# Designing a minibinder against a Chitinophaga HEPN domain-containing protein

How can a small protein grip a surface that mixes oily and charged side chains? This mostly helical site on a HEPN domain-containing protein from Chitinophaga sets isoleucine, methionine and tyrosine among lysines and other polar residues. A binder has to cover the nonpolar parts while making up for the water it strips from the polar ones.

Target sequence: MSNAPSFKEKANQNLISAKLLIDKHIYCSSVHCSFYYCLQNLLHVLFTKKKYDKAQFIADTKNNNTGTHLQASKLIGIEIAKVNMEDYKWYQKHFPELKKLREKADYSDEFIAQEEVHEALNKAQSIATLVNKI

Starting minibinder, 94 residues: SKKKDDDDDDSEEEKKAKKELLELMVEFIQKLFDLVDKAKSEKDLDDLFKEYEKKVKDAMKKGPLSEAEKKKQLDLLEEQYEFKLEDLKEKKKQ

Modelled complex:
């Protein structure tokens, strides 16, 4: 029995939080949670379905001078491309847009508009659906 | 814009050819990622594109694909190259 939540459990907690925060008009935090819902689904698929080695994943992020987010995105993108190039093209456009929204929410002094908070949630859910099918 | 899935009508020879081309495209994408991750030159990306353009053309030369399908494959290759060229440019601005 595991005492710590899995990536799947953490992702579901972030999805619930993103929706509650929209209801409370707390848009920056909602975008943050939508992004991490998406990211944790990527990690779940990589380590549980695609059987990537966690130690090697960490080592590769250091060797490529890249962050965990971009490394996960790259590997998931490659896995999508192996199955369906049209889905890869869609993912290739939409994941960076979601990442950019999260960067705006977390690090800028700009407001997140209502349409942007819904865009983030919708993209996160669409990406999660796509990656769980591969 | 097609509603009908043309892949369901493909011969086994056509399906095999499309799978081989997908494998080449994935190899190309992986190598593009490697070059961008290592902040290599734009010339390195161009050289890789020309290498894979030749490989894809050679793979399709005697295959069963229509000229329209061949164009789609080459357009896809160039599109992926252009996408990663922009990624490289963004990385070098850092």
């Amino acid at each position: 029995m595991s005492n710590a939540p899995s990536f799947k459990e953490k992702a579901n907690q972030n999805l619930i939080s993103a929706k509650l925060l929209i209801d409370k008009h707390i848009y920056c935090s909602s975008v943050h949670c939508s992004f991490y819902y998406c990211l944790q689904n990527l990690l779940h698929v990589l380590f549980t379905k695609k059987k990537y080695d966690k130690a090697q994943f960490i080592a590769d992020t250091k060797n490529n001078n890249t962050g965990t987010h971009l490394q996960a995105s790259k590997l998931i993108g490659i896995e999508i491309a192996k199955v369906n190039m049209e889905d890869y093209k869609w993912y290739q456009k939409h994941f960076p847009e979601l990442k950019k929204l999260r960067e705006k929410a977390d690090y800028s002094d700009e407001f997140i508009a209502q349409e942007e908070v819904h865009e983030a949630l919708n993209k996160a859910q669409s990406i999660a659906t796509l990656v769980n099918k591969i | 814009s097609k509603k009908k899935d043309d892949d369901d009508d493909d011969s086994e020879e056509e399906k095999k050819a499309k799978k081989e081309l997908l494998e080449l495209m994935v190899e190309f994408i992986q190598k593009l990622f490697d070059l961008v991750d290592k902040a290599k030159s734009e010339k390195d990306l161009d050289d890789l594109f020309k290498e894979y353009e030749k490989k894809v053309k050679d793979a399709m030369k005697k295959g069963p694909l229509s000229e329209a399908e061949k164009k789609k494959q080459l357009d896809l290759l160039e599109e992926q190259y252009e996408f990663k060229l922009e990624d490289l440019k963004e990385k070098k601005k850092q």

All structures and binding effects here come from computation, with nothing measured experimentally. The binder faces the target with helices 2 and 4. Every mutation is in the binder, and each mutant is compared with the parent, the best design so far.

## D37->Q

Binder D37, in helix 2, rests against target N64 and forms a salt bridge with target K74. Can a neutral amide take its place?

Result: The mutant is predicted to bind far more weakly. Its pose is too uncertain for contacts to be assigned, though the missing negative charge is a plausible cause.

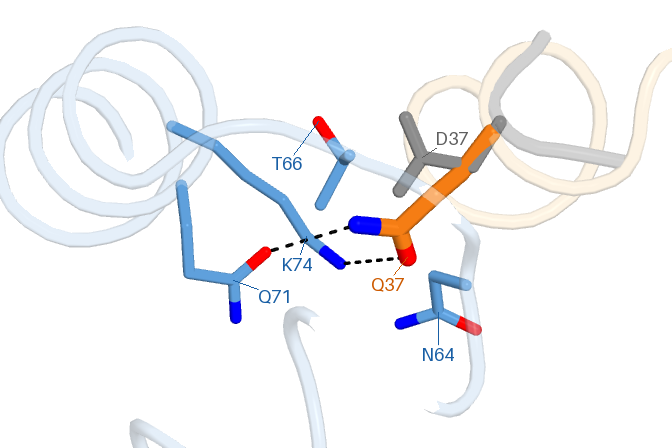
D37->Q near target N64, T66, Q71 and K74, with the old side chain gray, the new one orange and target residues blue. These views use one predicted model apiece and draw its polar contacts as dashes; the text follows the consensus of the predictions, so the two can differ.

## D37->A

What if the same aspartate, the partner of target N64 and K74, shrinks to alanine?

Result: Again the binder is predicted to bind far more weakly. A37 makes no lasting contact with the target. The failure of both a polar and a small replacement suggests that the charge pair matters.

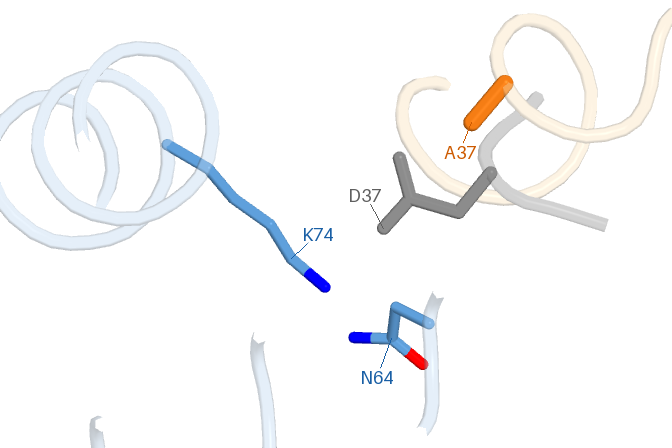
D37->A with target N64 and K74.

## K84->Q

Binder K84, in helix 4, only grazes target Y88 and Q92. What does glutamine do here?

Result: Predicted binding is about the same. Q84 brushes target Q92, and binder I29 picks up packing against target I78. The lysine's charge seems to contribute little in this parent.

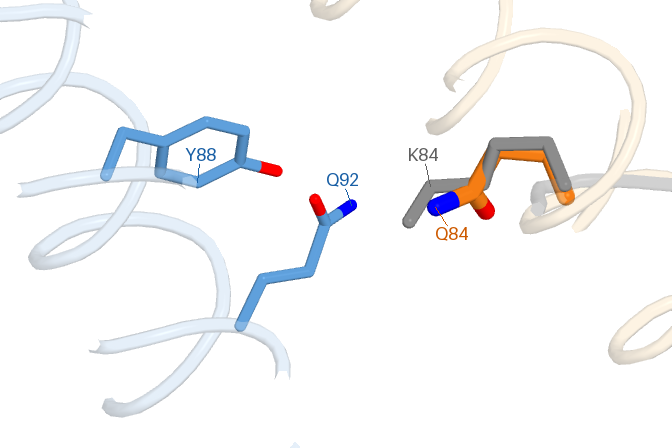
K84->Q with target Y88 and Q92.

## L76->W

Binder L76, in helix 4, lies against target M85 and K89. How does a larger, aromatic side chain fare?

Result: This mutant is predicted to bind more tightly and becomes the parent. W76 packs against target M85 and E86 and hydrogen-bonds to E86. Its broad ring and polar NH probably suit this boundary between oily and charged surface. The gain comes despite binder L22 losing its packing with target M85, and binder D37 its packing with target N64.

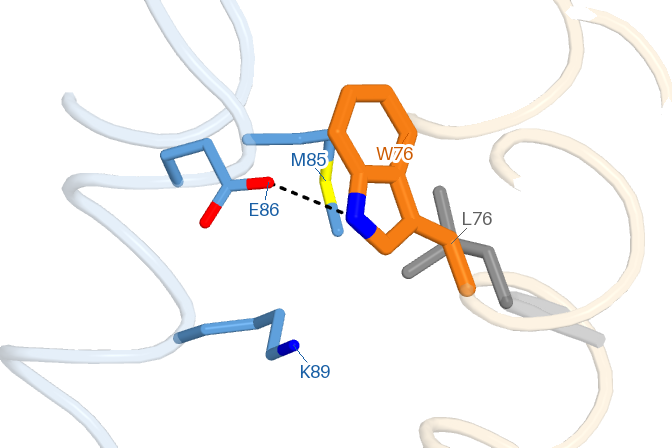
L76->W with target M85, E86 and K89.

## F33->I

Binder F33, in helix 2, covers target K74 and I78. Will a smaller hydrophobic residue serve?

Result: With isoleucine, the binder is predicted to bind more weakly. I33 touches the same residues, so the contacts alone do not explain the loss. A flat ring may cover target I78 and the hydrocarbon stem of K74 more fully.

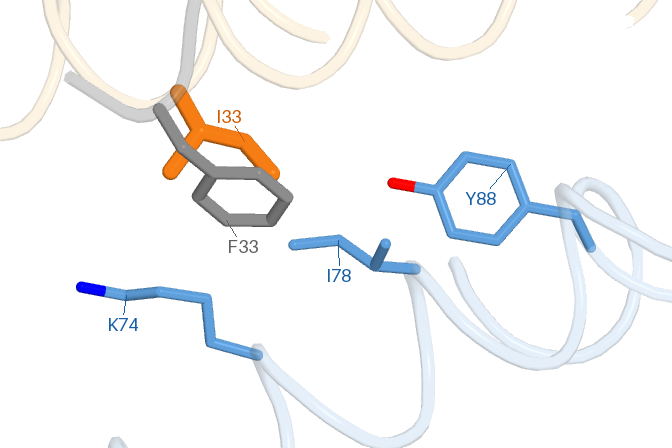
F33->I with target K74, I78 and Y88.

## K2->N

Binder K2 sits in a loop at the N-terminus, with no persistent target contact. Does asparagine make a difference?

Result: Predicted binding hardly changes. N2 also stays clear of the target.

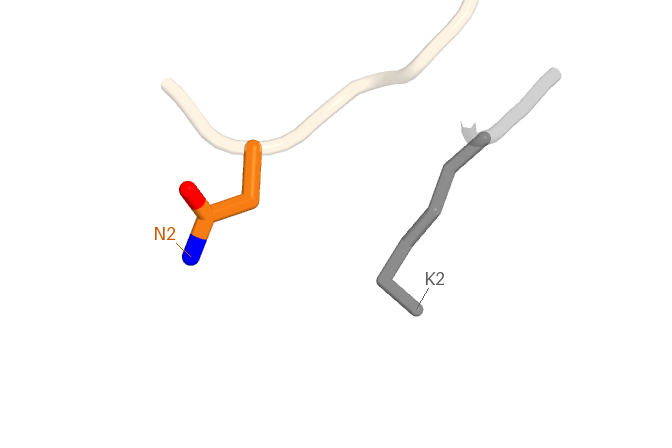
K2->N, with the old binder overlaid on the new pose and no target residue near enough to draw.

## Q80->E

Binder Q80, in helix 4, packs against target M85 and Y88 and hydrogen-bonds to target Q92. What follows from adding a negative charge to much the same shape?

Result: The glutamate mutant is predicted to bind more tightly, so it is carried forward. E80 still packs against target Y88, hydrogen-bonds to both Y88 and Q92, and forms a salt bridge with target K89. Binder K84 gains a hydrogen bond to target Y88 and binder E79 packs against target K89, while W76 loses its hydrogen bond to target E86. The likely advantage is a carboxylate that accepts hydrogen bonds and complements the lysine's charge.

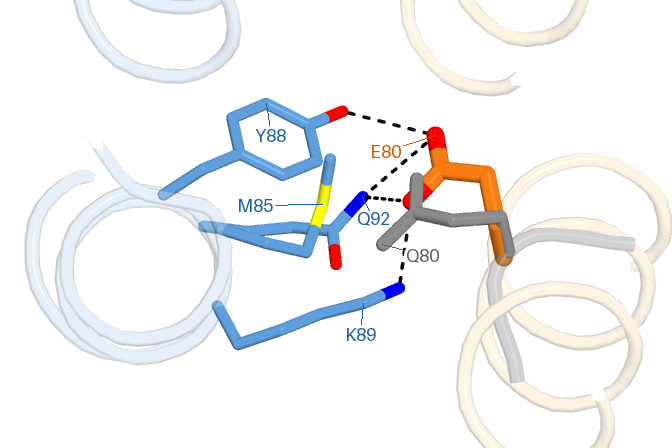
Q80->E with target M85, Y88, K89 and Q92.

## L22->H

In the current parent, binder L22 of helix 2 is back in contact with target M85. What happens with a polar ring here?

Result: Histidine gives a binder that is predicted to bind more tightly, and this is the new parent. H22 hydrogen-bonds to the backbone of target A81 and packs against target K82. That directional bond may be worth more than leucine's contact with a methionine that other binder residues already cover.

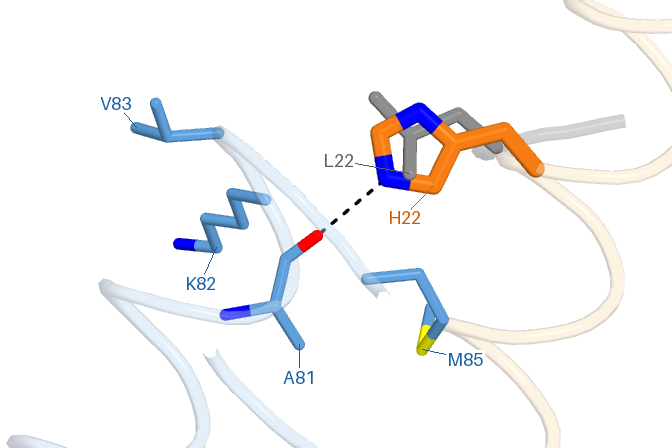
L22->H with target A81, K82, V83 and M85.

## K4->A

Binder K4, in helix 1, has no regular partner on the target. Does trimming it to alanine matter?

Result: The mutant is predicted to bind about as tightly as the parent. A4 likewise lies outside the interface.

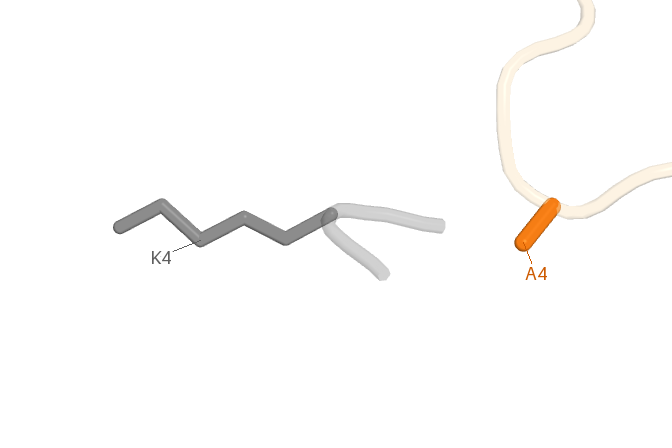
K4->A, with the old binder overlaid on the new pose and no target residue near enough to draw.

## K89->R

The binder's own K89, in helix 4, makes no sustained target contact. What does arginine bring?

Result: There is no clear change in predicted binding. R89 keeps the positive charge and finds no target partner either.

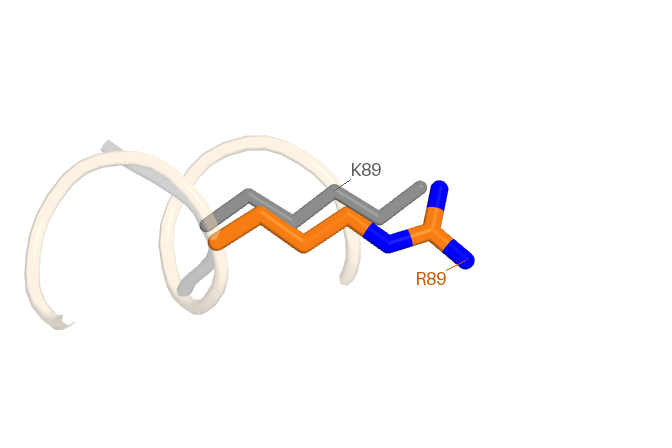
Binder K89->R, with no target residue near enough to draw.

## K2->N

Binder K2 still has no stable target contact. How does asparagine behave now that the parent carries W76, E80 and H22?

Result: As before, predicted binding is essentially unchanged, and N2 remains away from the target.

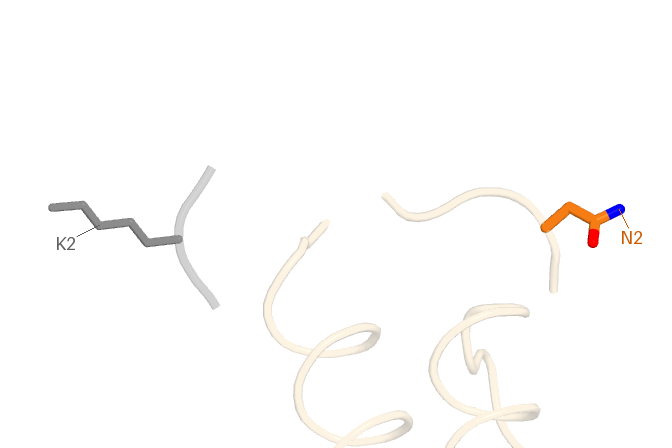
K2->N, with the old binder overlaid on the new pose and no target residue near enough to draw.

## D37->Y

Binder D37 now hydrogen-bonds to target N64, packs against it and pairs with target K74. Can a large aromatic residue substitute?

Result: The tyrosine mutant is predicted to bind far more weakly. Y37 packs against target T66, L70 and K74 and hydrogen-bonds to the L70 backbone, while binder D34 takes up a salt bridge with target K74. However, binder K72 loses its salt bridge to target E86, and binder K91 its hydrogen bond to the target N64 backbone. Glutamine, alanine and tyrosine all lack a carboxylate, which suggests that new contacts cannot readily replace one at this spot.

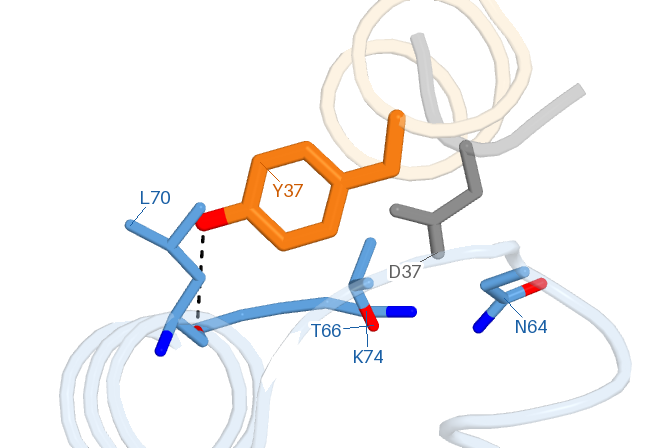
D37->Y with target N64, T66, L70 and K74.

## K72->L

Binder K72, in helix 4, forms a salt bridge with target E86. What is the effect of an uncharged leucine?

Result: Predicted binding stays roughly level, although L72 has no consistent target contact. This salt bridge appears dispensable, perhaps because water competes well for both charges.

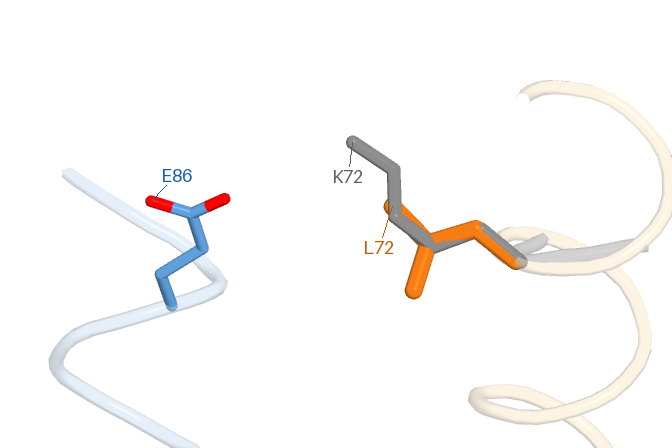
K72->L with target E86.

## Q30->L

Binder Q30, in helix 2, leans on target I78. How does a nonpolar side chain compare?

Result: The two versions are predicted to bind about equally well. L30 also packs against target I78, so either side chain seems adequate for this contact.

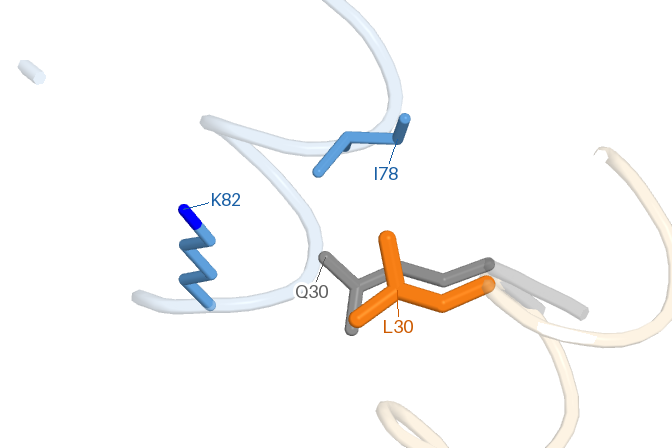
Q30->L with target I78 and K82.

## V26->M

Binder V26, in helix 2, sits against target A81 and K82. What does a longer, flexible side chain do?

Result: Methionine leaves predicted binding much as it was. M26 touches the same residues. Binder F83 gains packing with target K93, while binder Q30 loses its contact with target I78 and binder E79 its salt bridge to target K89. These shifts may offset one another.

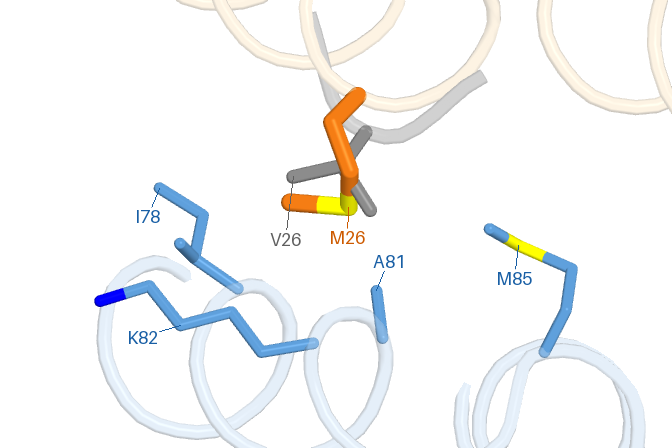
V26->M with target I78, A81, K82 and M85.

## K72->Y

Can tyrosine stand in for binder K72, the salt-bridge partner of target E86?

Result: This mutant is predicted to bind more weakly. Y72 hydrogen-bonds to target E86, but binder E80 loses its salt bridge to target K89. Since leucine was tolerated, removing the charge is unlikely to be the whole cause. The bulky ring may disturb how helix 4 meets the target.

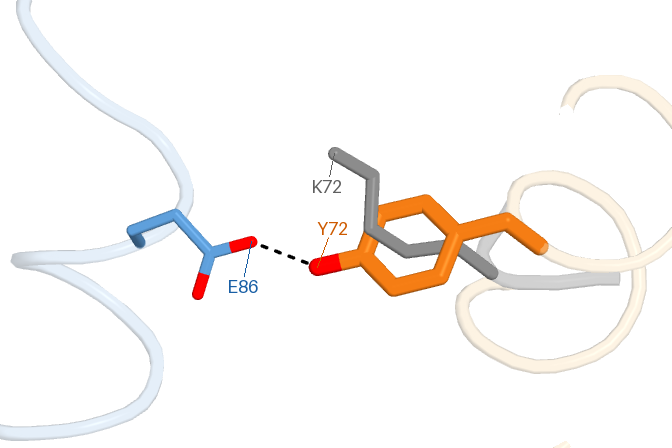
K72->Y with target E86.

## The final design

The best design carries L22->H/L76->W/Q80->E. It is predicted to bind far more tightly than the starting binder, and its interface is modelled with confidence.

Final sequence: SKKKDDDDDDSEEEKKAKKELHELMVEFIQKLFDLVDKAKSEKDLDDLFKEYEKKVKDAMKKGPLSEAEKKKQLDWLEEEYEFKLEDLKEKKKQ

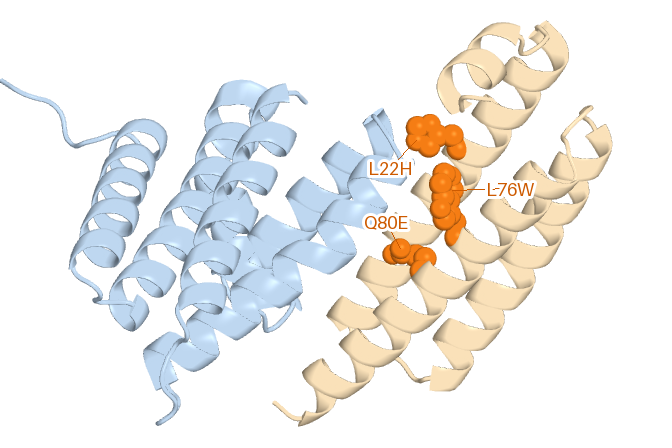
The final complex, with the target pale blue, the binder pale orange and the side chains that differ from the start as orange spheres.

## What this target wants from a binder

The predictions favor nonpolar cover for target I78, M85 and Y88, supplied by binder M25, I29, F33 and W76. Aromatic rings do better than isoleucine at binder position 33 and leucine at 76. Binder positions 26 and 30 are more forgiving, accepting methionine and leucine respectively.

Around that cover, the predictions favor well-placed polar groups. The binder needs aspartate at 37 for target N64 and K74, and benefits from glutamate at 80 for target Y88, K89 and Q92. Histidine at 22 reaches the backbone of target A81. Binder E79, F83, K84 and K91 add further contacts, though their individual worth in the final design is untested.

Above all, avoid losing the carboxylate at binder position 37. Avoid isoleucine at 33 and tyrosine at 72 as well. Expect little from binder positions 2, 4 and 89, which lie outside the interface, and do not weigh all salt bridges equally: predicted binding withstands losing the one from binder K72, yet falls sharply with every tested replacement of D37.